Nanobody variants against a Vibrio DUF3892 domain-containing protein

The target was a DUF3892 domain-containing protein from Vibrio, possibly a single domain of it: MKVATCVKKDEKGNITNIGFNNNKMTVTYGVAMLMTENGETNLEISETKDGKRYLRQKGDESLSNNLDNLPICS

The starting nanobody, numbered sequentially rather than by an antibody scheme, was: QVQLQESGGGLVQAGGSLRLSCAASERISNIDVMGWFRQAPGREREFLAQIVWSDGSTYYAESVKDRTTISRDNAKNTVYLEMNNLNADDTGIYFCAAAVVYPNRGNSAQVYWGQGTQVTVSS

Backbone model:
Amino acid sequence: MKVATCVKKDEKGNITNIGFNNNKMTVTYGVAMLMTENGETNLEISETKDGKRYLRQKGDESLSNNLDNLPICS
Amino acid sequence: QVQLQESGGGLVQAGGSLRLSCAASERISNIDVMGWFRQAPGREREFLAQIVWSDGSTYYAESVKDRTTISRDNAKNTVYLEMNNLNADDTGIYFCAAAVVYPNRGNSAQVYWGQGTQVTVSS
Repeated sequence: MKVATCVKKDEKGNITNIGFNNNKMTVTYGVAMLMTENGETNLEISETKDGKRYLRQKGDESLSNNLDNLPICS
Repeated sequence: QVQLQESGGGLVQAGGSLRLSCAASERISNIDVMGWFRQAPGREREFLAQIVWSDGSTYYAESVKDRTTISRDNAKNTVYLEMNNLNADDTGIYFCAAAVVYPNRGNSAQVYWGQGTQVTVSS
């Protein structure tokens, strides 16, 4: 199972990449979504009211995007 | 109805190779990544390989990286999987998948799955 450890963001603050296993594997958001859909990561998929799906860390009770709690990938 | 179409499955001799294709419908726009997964009888579906559509970057499962190649043809919205030195453990249904990422409120994505194509490795 891959463990998310860091993120990369664009200039607007959108997460563009997610790093796994202490930054040994950094992939695009879309790659992380496919991996998570197949149960290969410690992330989960949540859904907005209008049906958009997004990645978040498991167990987050907050309304904010909890991936923002991860450090920026170096 | 069908958004992804896999082809190229069938019966293969042990030690041989497979080459699979998956074409995405022209109606799926802004593909971020396409990938391949497989499911053997009685086992969970496993990741094999993915390719980032914009720059061709590839990612492989460690268990198959030495004998597997993913590639793409942007003009045809088609991804390919080649795997060499097959053995009985490679028998299963091979699925194509695609993700379209939408940057709003921290990103979201739509994931599409194909119906799968059977690969059977005989010894």

All structures and outcomes here are model predictions, and none was checked by experiment.

The first variant carried A98S, in the binder's CDR3, where the alanine only grazed target L34. The variant was predicted to bind the target about as well as the starting design. The serine made no lasting contact, so its hydroxyl apparently had little to offer there. The starting design remained the current lead.

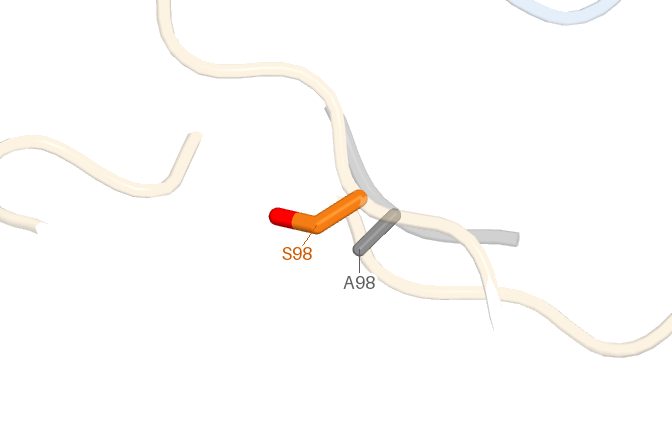
A98S, with no target residue near enough to draw; close-ups show the old side chain in gray, the new one in orange and target residues in blue. Here and below, any dashes link polar atoms that lie close in one sampled model; only those that persist from model to model count as bonds in the text.

A109I changed a CDR3 alanine that lay against target M33 and shared a backbone-to-backbone hydrogen bond with target R53. Predicted binding with A109I worsened. The variant could not be placed reliably on the target, so its contacts were unknown. A backbone hydrogen bond holds two chains close together, and there may have been too little room for a bulky, branched side chain. The alanine was kept.

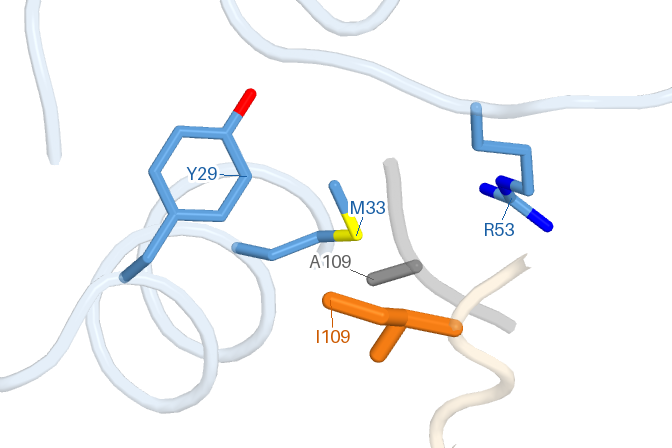
A109I with target Y29, M33 and R53.

S108T altered the neighboring CDR3 serine, which rested against K52 and R53 on a target strand. This change pushed predicted binding upward. The threonine touched the same residues. Elsewhere, binder Y102 reached target K52 and binder Q50 gained a hydrogen bond to the backbone of target V31, while binder A99 lost touch with target G30. Threonine keeps the hydroxyl, adds a methyl group and favors an extended backbone, so it may have steadied the loop along the strand. This variant became the current lead.

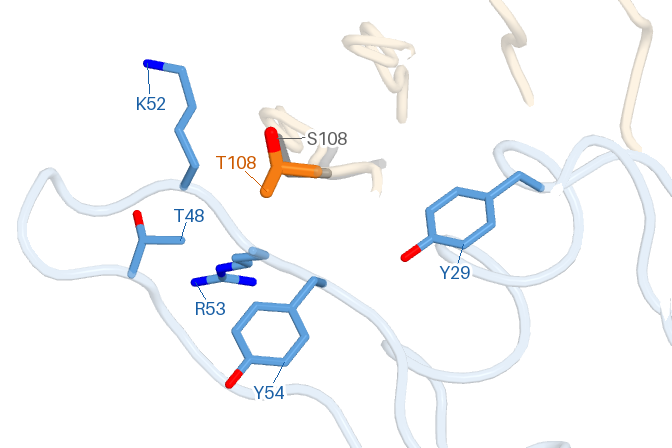
S108T with target Y29, T48, K52, R53 and Y54.

Y59F/V111L combined changes in two loops. In CDR2, Y59 had touched target V27 and V31, and in CDR3, V111 had touched M33, L34 and E37 on the target's helix. Predicted affinity for this variant was greatly improved. F59 lay against target M25 and V27, and L111 against M33 and L34. The binder's framework also engaged more, with F37 reaching target M35 and F47 reaching M25 and V27. Binder V33 and Q50 drew away from target L34, and Q50 lost its hydrogen bond to V31.

Removing a hydroxyl and lengthening an aliphatic side chain plausibly both suited this largely nonpolar surface, though the credit could not be divided between them. Both changes were carried into the current lead.

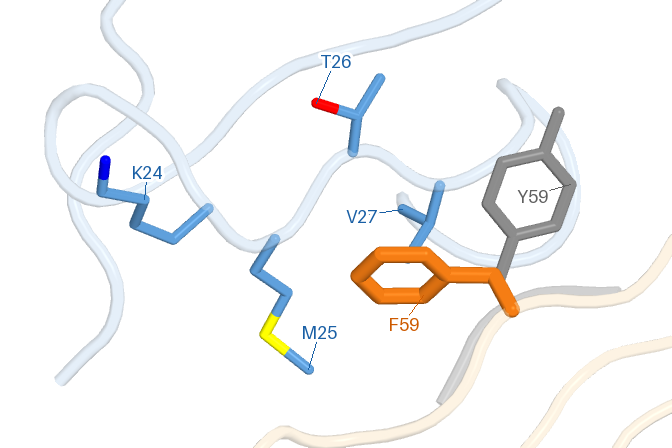
Y59F with target K24, M25, T26 and V27, the old binder overlaid on the new pose.

A97L replaced an alanine at the base of CDR3 that sat against target L34. With A97L introduced, the binder's computed affinity for the target fell sharply. No dependable pose emerged, which left the cause uncertain. Target L34 was already bordered by binder F37 and L111, and a leucine may have crowded the space it occupied. The current lead kept A97.

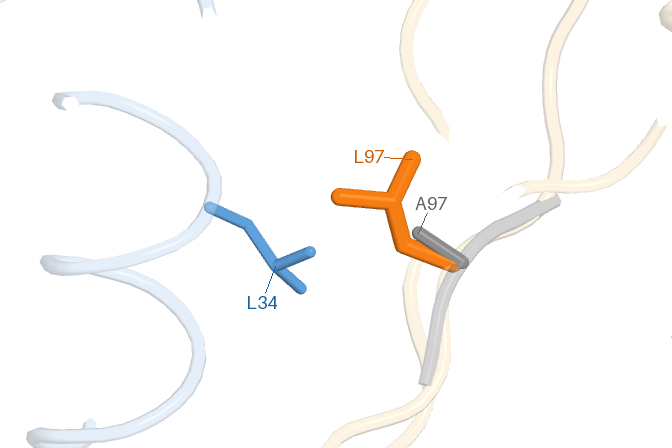
A97L with target L34, the variant overlaid on the earlier design's pose.

F59Y/Y112T restored the CDR2 tyrosine and shortened a CDR3 side chain. F59 had lain against target M25 and V27, while Y112 had only brushed target L34. The predicted consequence for complex formation was a loss. Y59 kept the phenylalanine's contacts and added a hydrogen bond to the backbone of target K24, and T112 made no persistent contact. The extra hydrogen bond was thus no guarantee of a better design. Either change could have been responsible, and neither was adopted.

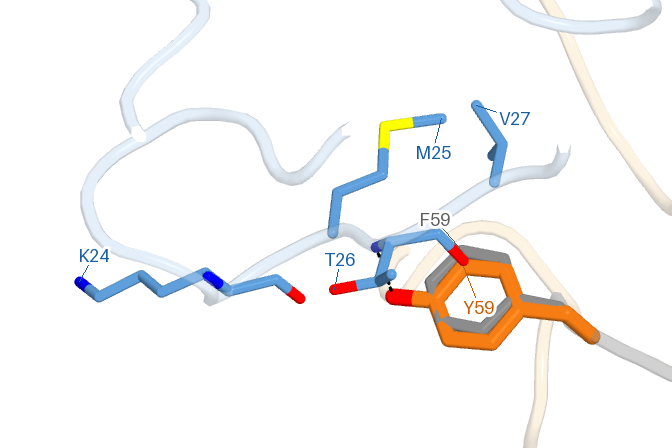
F59Y with target K24, M25, T26 and V27.

Q110E put a negative charge on a CDR3 position where the glutamine had no regular contact with the target. The variant was predicted to bind the target better than the current lead. The glutamate had no regular contact either, so direct interactions did not explain the gain. Longer-range attraction was one possibility, since the adjacent binder residues lay by the target's positively charged K52 and R53. E110 became part of the current lead.

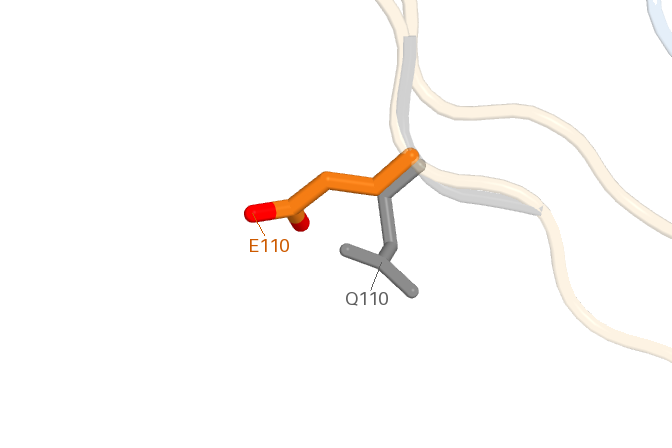
Q110E, with no target residue close enough to show.

R105K exchanged one basic residue for another in CDR3, where the arginine made only glancing contact with N65 in a target loop. Modelled binding with R105K held about level. The lysine did not settle against the target, which suggested that the arginine's light touch had contributed little. The current lead was unchanged.

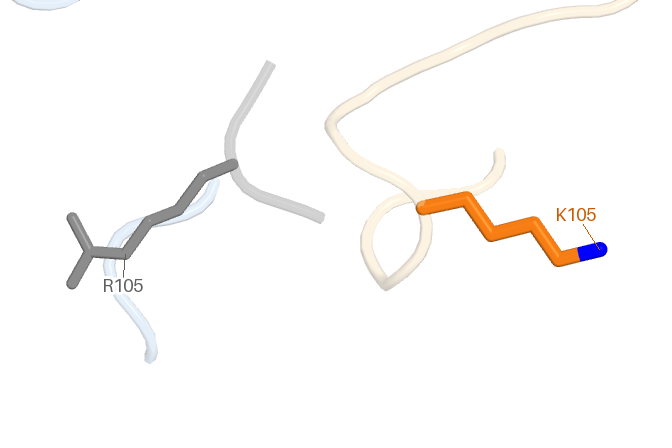
R105K, the old binder overlaid on the new pose, with no target residue in drawing range.

N107T/A109G changed two CDR3 residues. N107 had hydrogen-bonded to the backbone of target I15, and had both leaned on target Y29 and bonded to it through its own backbone. A109 had touched target M33 and bonded to the backbone of R53. Together the changes pushed predicted binding downward.

T107 reproduced the asparagine's interactions, and G109 kept the backbone bond but no longer touched M33. Losing the methyl group and making the loop more flexible was a plausible cause, although the threonine could not be ruled out. Neither change was kept.

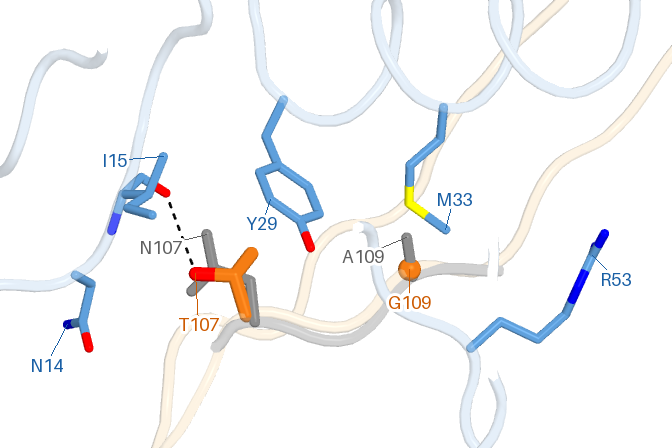
N107T/A109G with target N14, I15, Y29, M33 and R53.

L111I swapped a CDR3 leucine, seated against target M33 and L34, for its isomer. Predicted affinity was severely compromised. The isoleucine touched the same target residues, so the contacts alone did not account for the drop. Shape may have mattered: isoleucine branches right next to the backbone, as the original valine did, whereas leucine branches one carbon farther out and may have fitted the helix surface more closely. L111 stayed in the current lead.

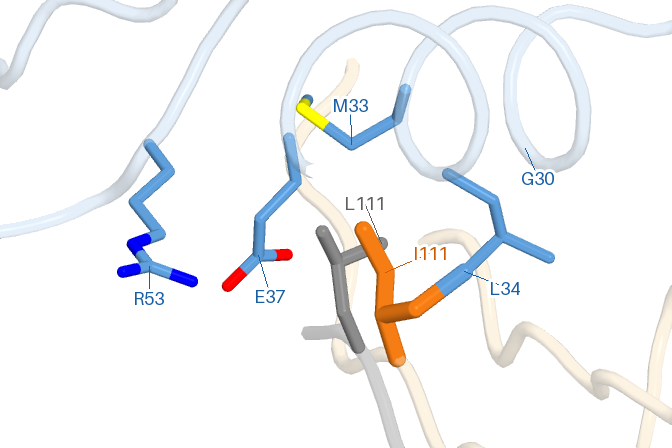
L111I with target G30, M33, L34, E37 and R53.

Q50H/L111I paired that isoleucine with a change in CDR2. Q50 had touched target V27 and V31 and hydrogen-bonded to the backbone of T28, while L111 had covered target M33 and L34. With both introduced, the binder's expected affinity fell steeply.

H50 lay against target V31 and L34 without the T28 bond, and I111 traded L34 for E37. Other contacts shifted too: binder F37 moved from target M35 to N38, binder V33 moved from target T28 to L34, binder R45 no longer lay against target N38, and binder D32 bonded to the backbone of target G30. Since L111I had been very costly alone, the histidine's own effect was unclear. The variant was set aside.

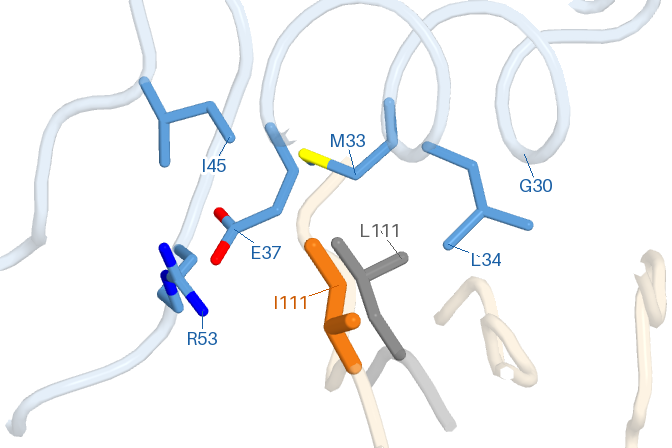
L111I in the Q50H/L111I variant, with target G30, M33, L34, E37, I45 and R53.

Y112N replaced the CDR3 tyrosine that just skimmed target L34. The modelled result for complex formation was a large loss. The asparagine had no stable contact, and losing so faint an interaction hardly explained the size of the effect. The ring may instead have supported the conformation of CDR3, which would also fit the earlier decline with F59Y/Y112T. The tyrosine was retained.

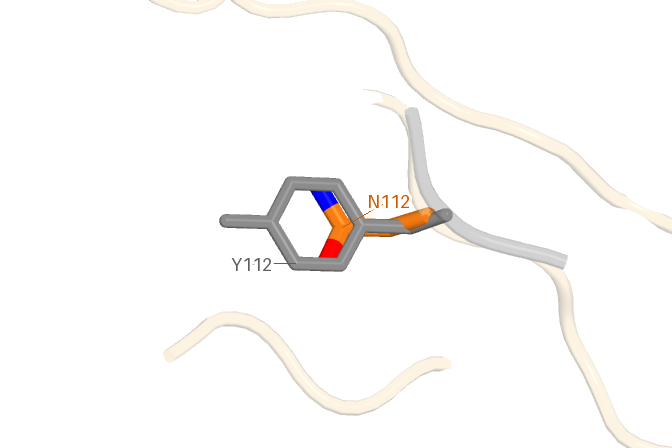
Y112N, with no target residue near enough to appear.

N30S/P103N changed a CDR1 asparagine that had no consistent target contact and a CDR3 proline that rested on N14 in a target loop. This variant was predicted to bind much as the current lead did. S30 stayed clear of the target, N103 still touched N14, and binder N107 gained a contact with target I15. Both positions seemed tolerant of these changes, unless their effects cancelled. Neither was carried forward.

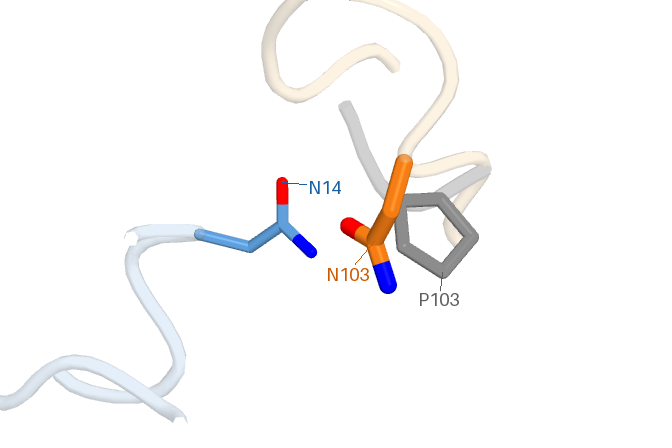
P103N with target N14.

N107D/Y112N changed the CDR3 asparagine that engaged target I15 and Y29, along with the tyrosine at the fringe of target L34. Predicted binding with this pair worsened markedly. D107 still touched I15 and Y29 and kept its backbone bond to Y29, but lost the hydrogen bond to I15, perhaps because aspartate lacks asparagine's side-chain donor. N112 again found no lasting partner, and binder F59 picked up target T26. Y112N alone had produced a large drop, so no separate cost could be assigned to the aspartate. The current lead stood.

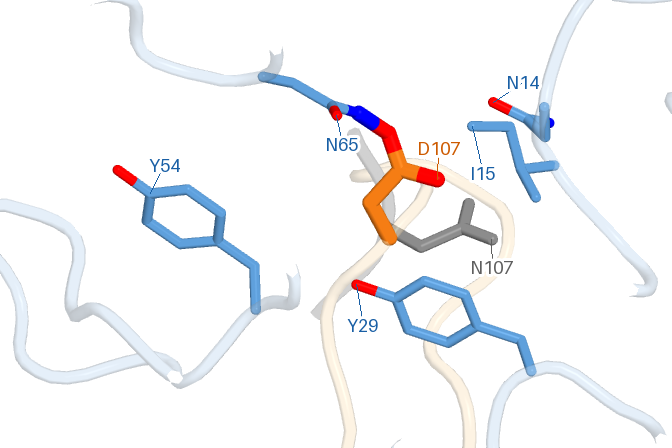
N107D with target N14, I15, Y29, Y54 and N65.

A97N/A99G altered two CDR3 alanines facing the target's helix, A97 against L34 and A99 against G30. The pair drove computed binding far downward. The pose was too uncertain for contacts to be read. Asparagine, like leucine before it, may have been too large for position 97, and glycine may have removed a close fit to target G30 or loosened the loop. The two effects could not be separated, and both alanines stayed.

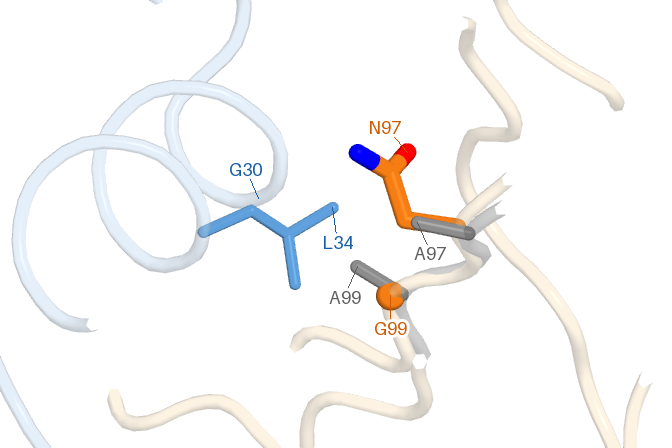
A97N/A99G with target G30 and L34.

R105I placed a nonpolar residue at the CDR3 position where arginine lightly touched target N65. Predicted affinity was essentially unaltered. The isoleucine formed no lasting contact. Taken with R105K, this suggested that neither the charge nor the shape of this side chain mattered much. The current lead kept R105.

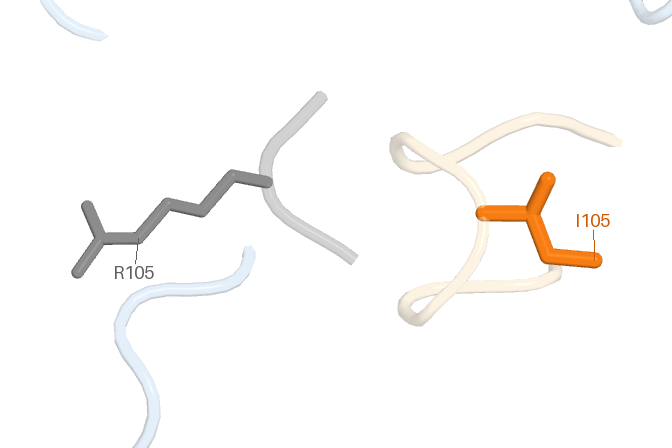
R105I, the old binder overlaid on the new pose, with no target residue close enough to include.

A109G/L111I changed two CDR3 residues that both lay against target M33. A109 had also bonded to the backbone of target R53, and L111 had also touched target L34. With these changes introduced, modelled affinity fell a long way.

G109 kept the backbone bond and lost M33, while I111 touched M33, L34 and E37. Binder F37 and F47 let go of target M35 and M25, respectively, and binder V33 left target T28. New contacts appeared from binder D32 to target G30 and from binder F37 and R45 to target N38. The shift resembled that in Q50H/L111I, hinting that the isoleucine reseated the binder, while the glycine's share remained unknown. The variant was not adopted.

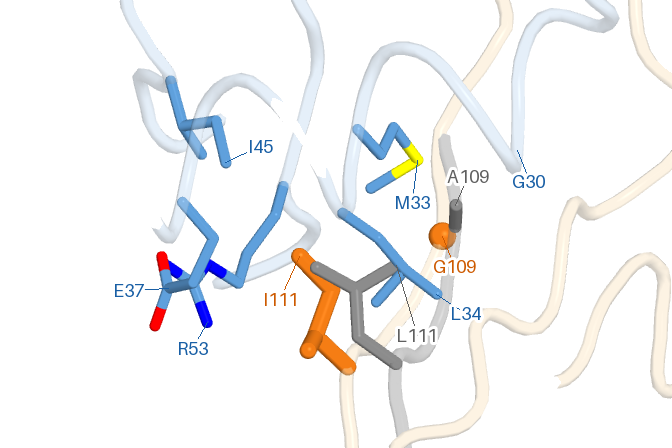
A109G/L111I with target G30, M33, L34, E37, I45 and R53.

The best design overall was Y59F/S108T/Q110E/V111L, which had a confidently modelled interface and was predicted to bind far better than the starting design: QVQLQESGGGLVQAGGSLRLSCAASERISNIDVMGWFRQAPGREREFLAQIVWSDGSTFYAESVKDRTTISRDNAKNTVYLEMNNLNADDTGIYFCAAAVVYPNRGNTAELYWGQGTQVTVSS

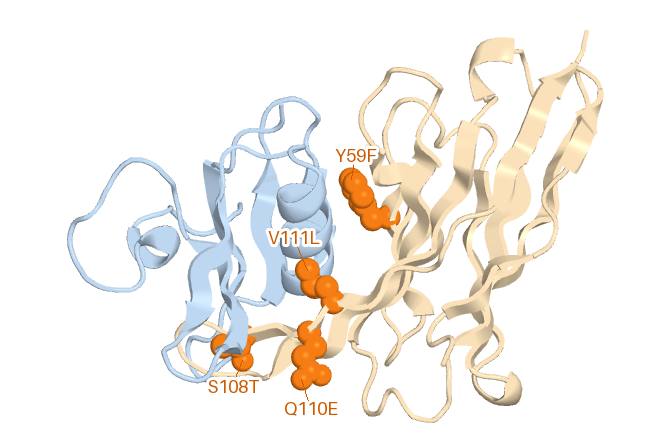
The whole final complex, with the target in pale blue, the binder in pale orange and the side chains that differ from the start as orange spheres.

The predictions favored a binder that covered the nonpolar side of the target's helix (V31, M33, L34 and M35) and the adjoining strand residues M25 and V27. On the binder, that meant aromatic rings at F37, F47 and F59, leucine at 111, and small alanines at 97, 99 and 109. The preference for F59 and A99 rested only on paired changes. Around this patch, binder Q50 and N107 hydrogen-bonded to the backbone of target T28 and I15, A109 to that of R53, and W113 to target E37.

The predictions also favored threonine at binder position 108, beside target K52 and R53, and both glutamate at 110 and tyrosine at 112, although these last two had little or no direct contact. Position 105 was permissive, and 30, 98 and 103 appeared to tolerate the small polar residues tried. The changes to avoid were larger side chains at 97 or 109, isoleucine at 111 and a small polar residue in place of Y112. Glycine at 99 or 109 also looked unfavorable, though it was never tried alone.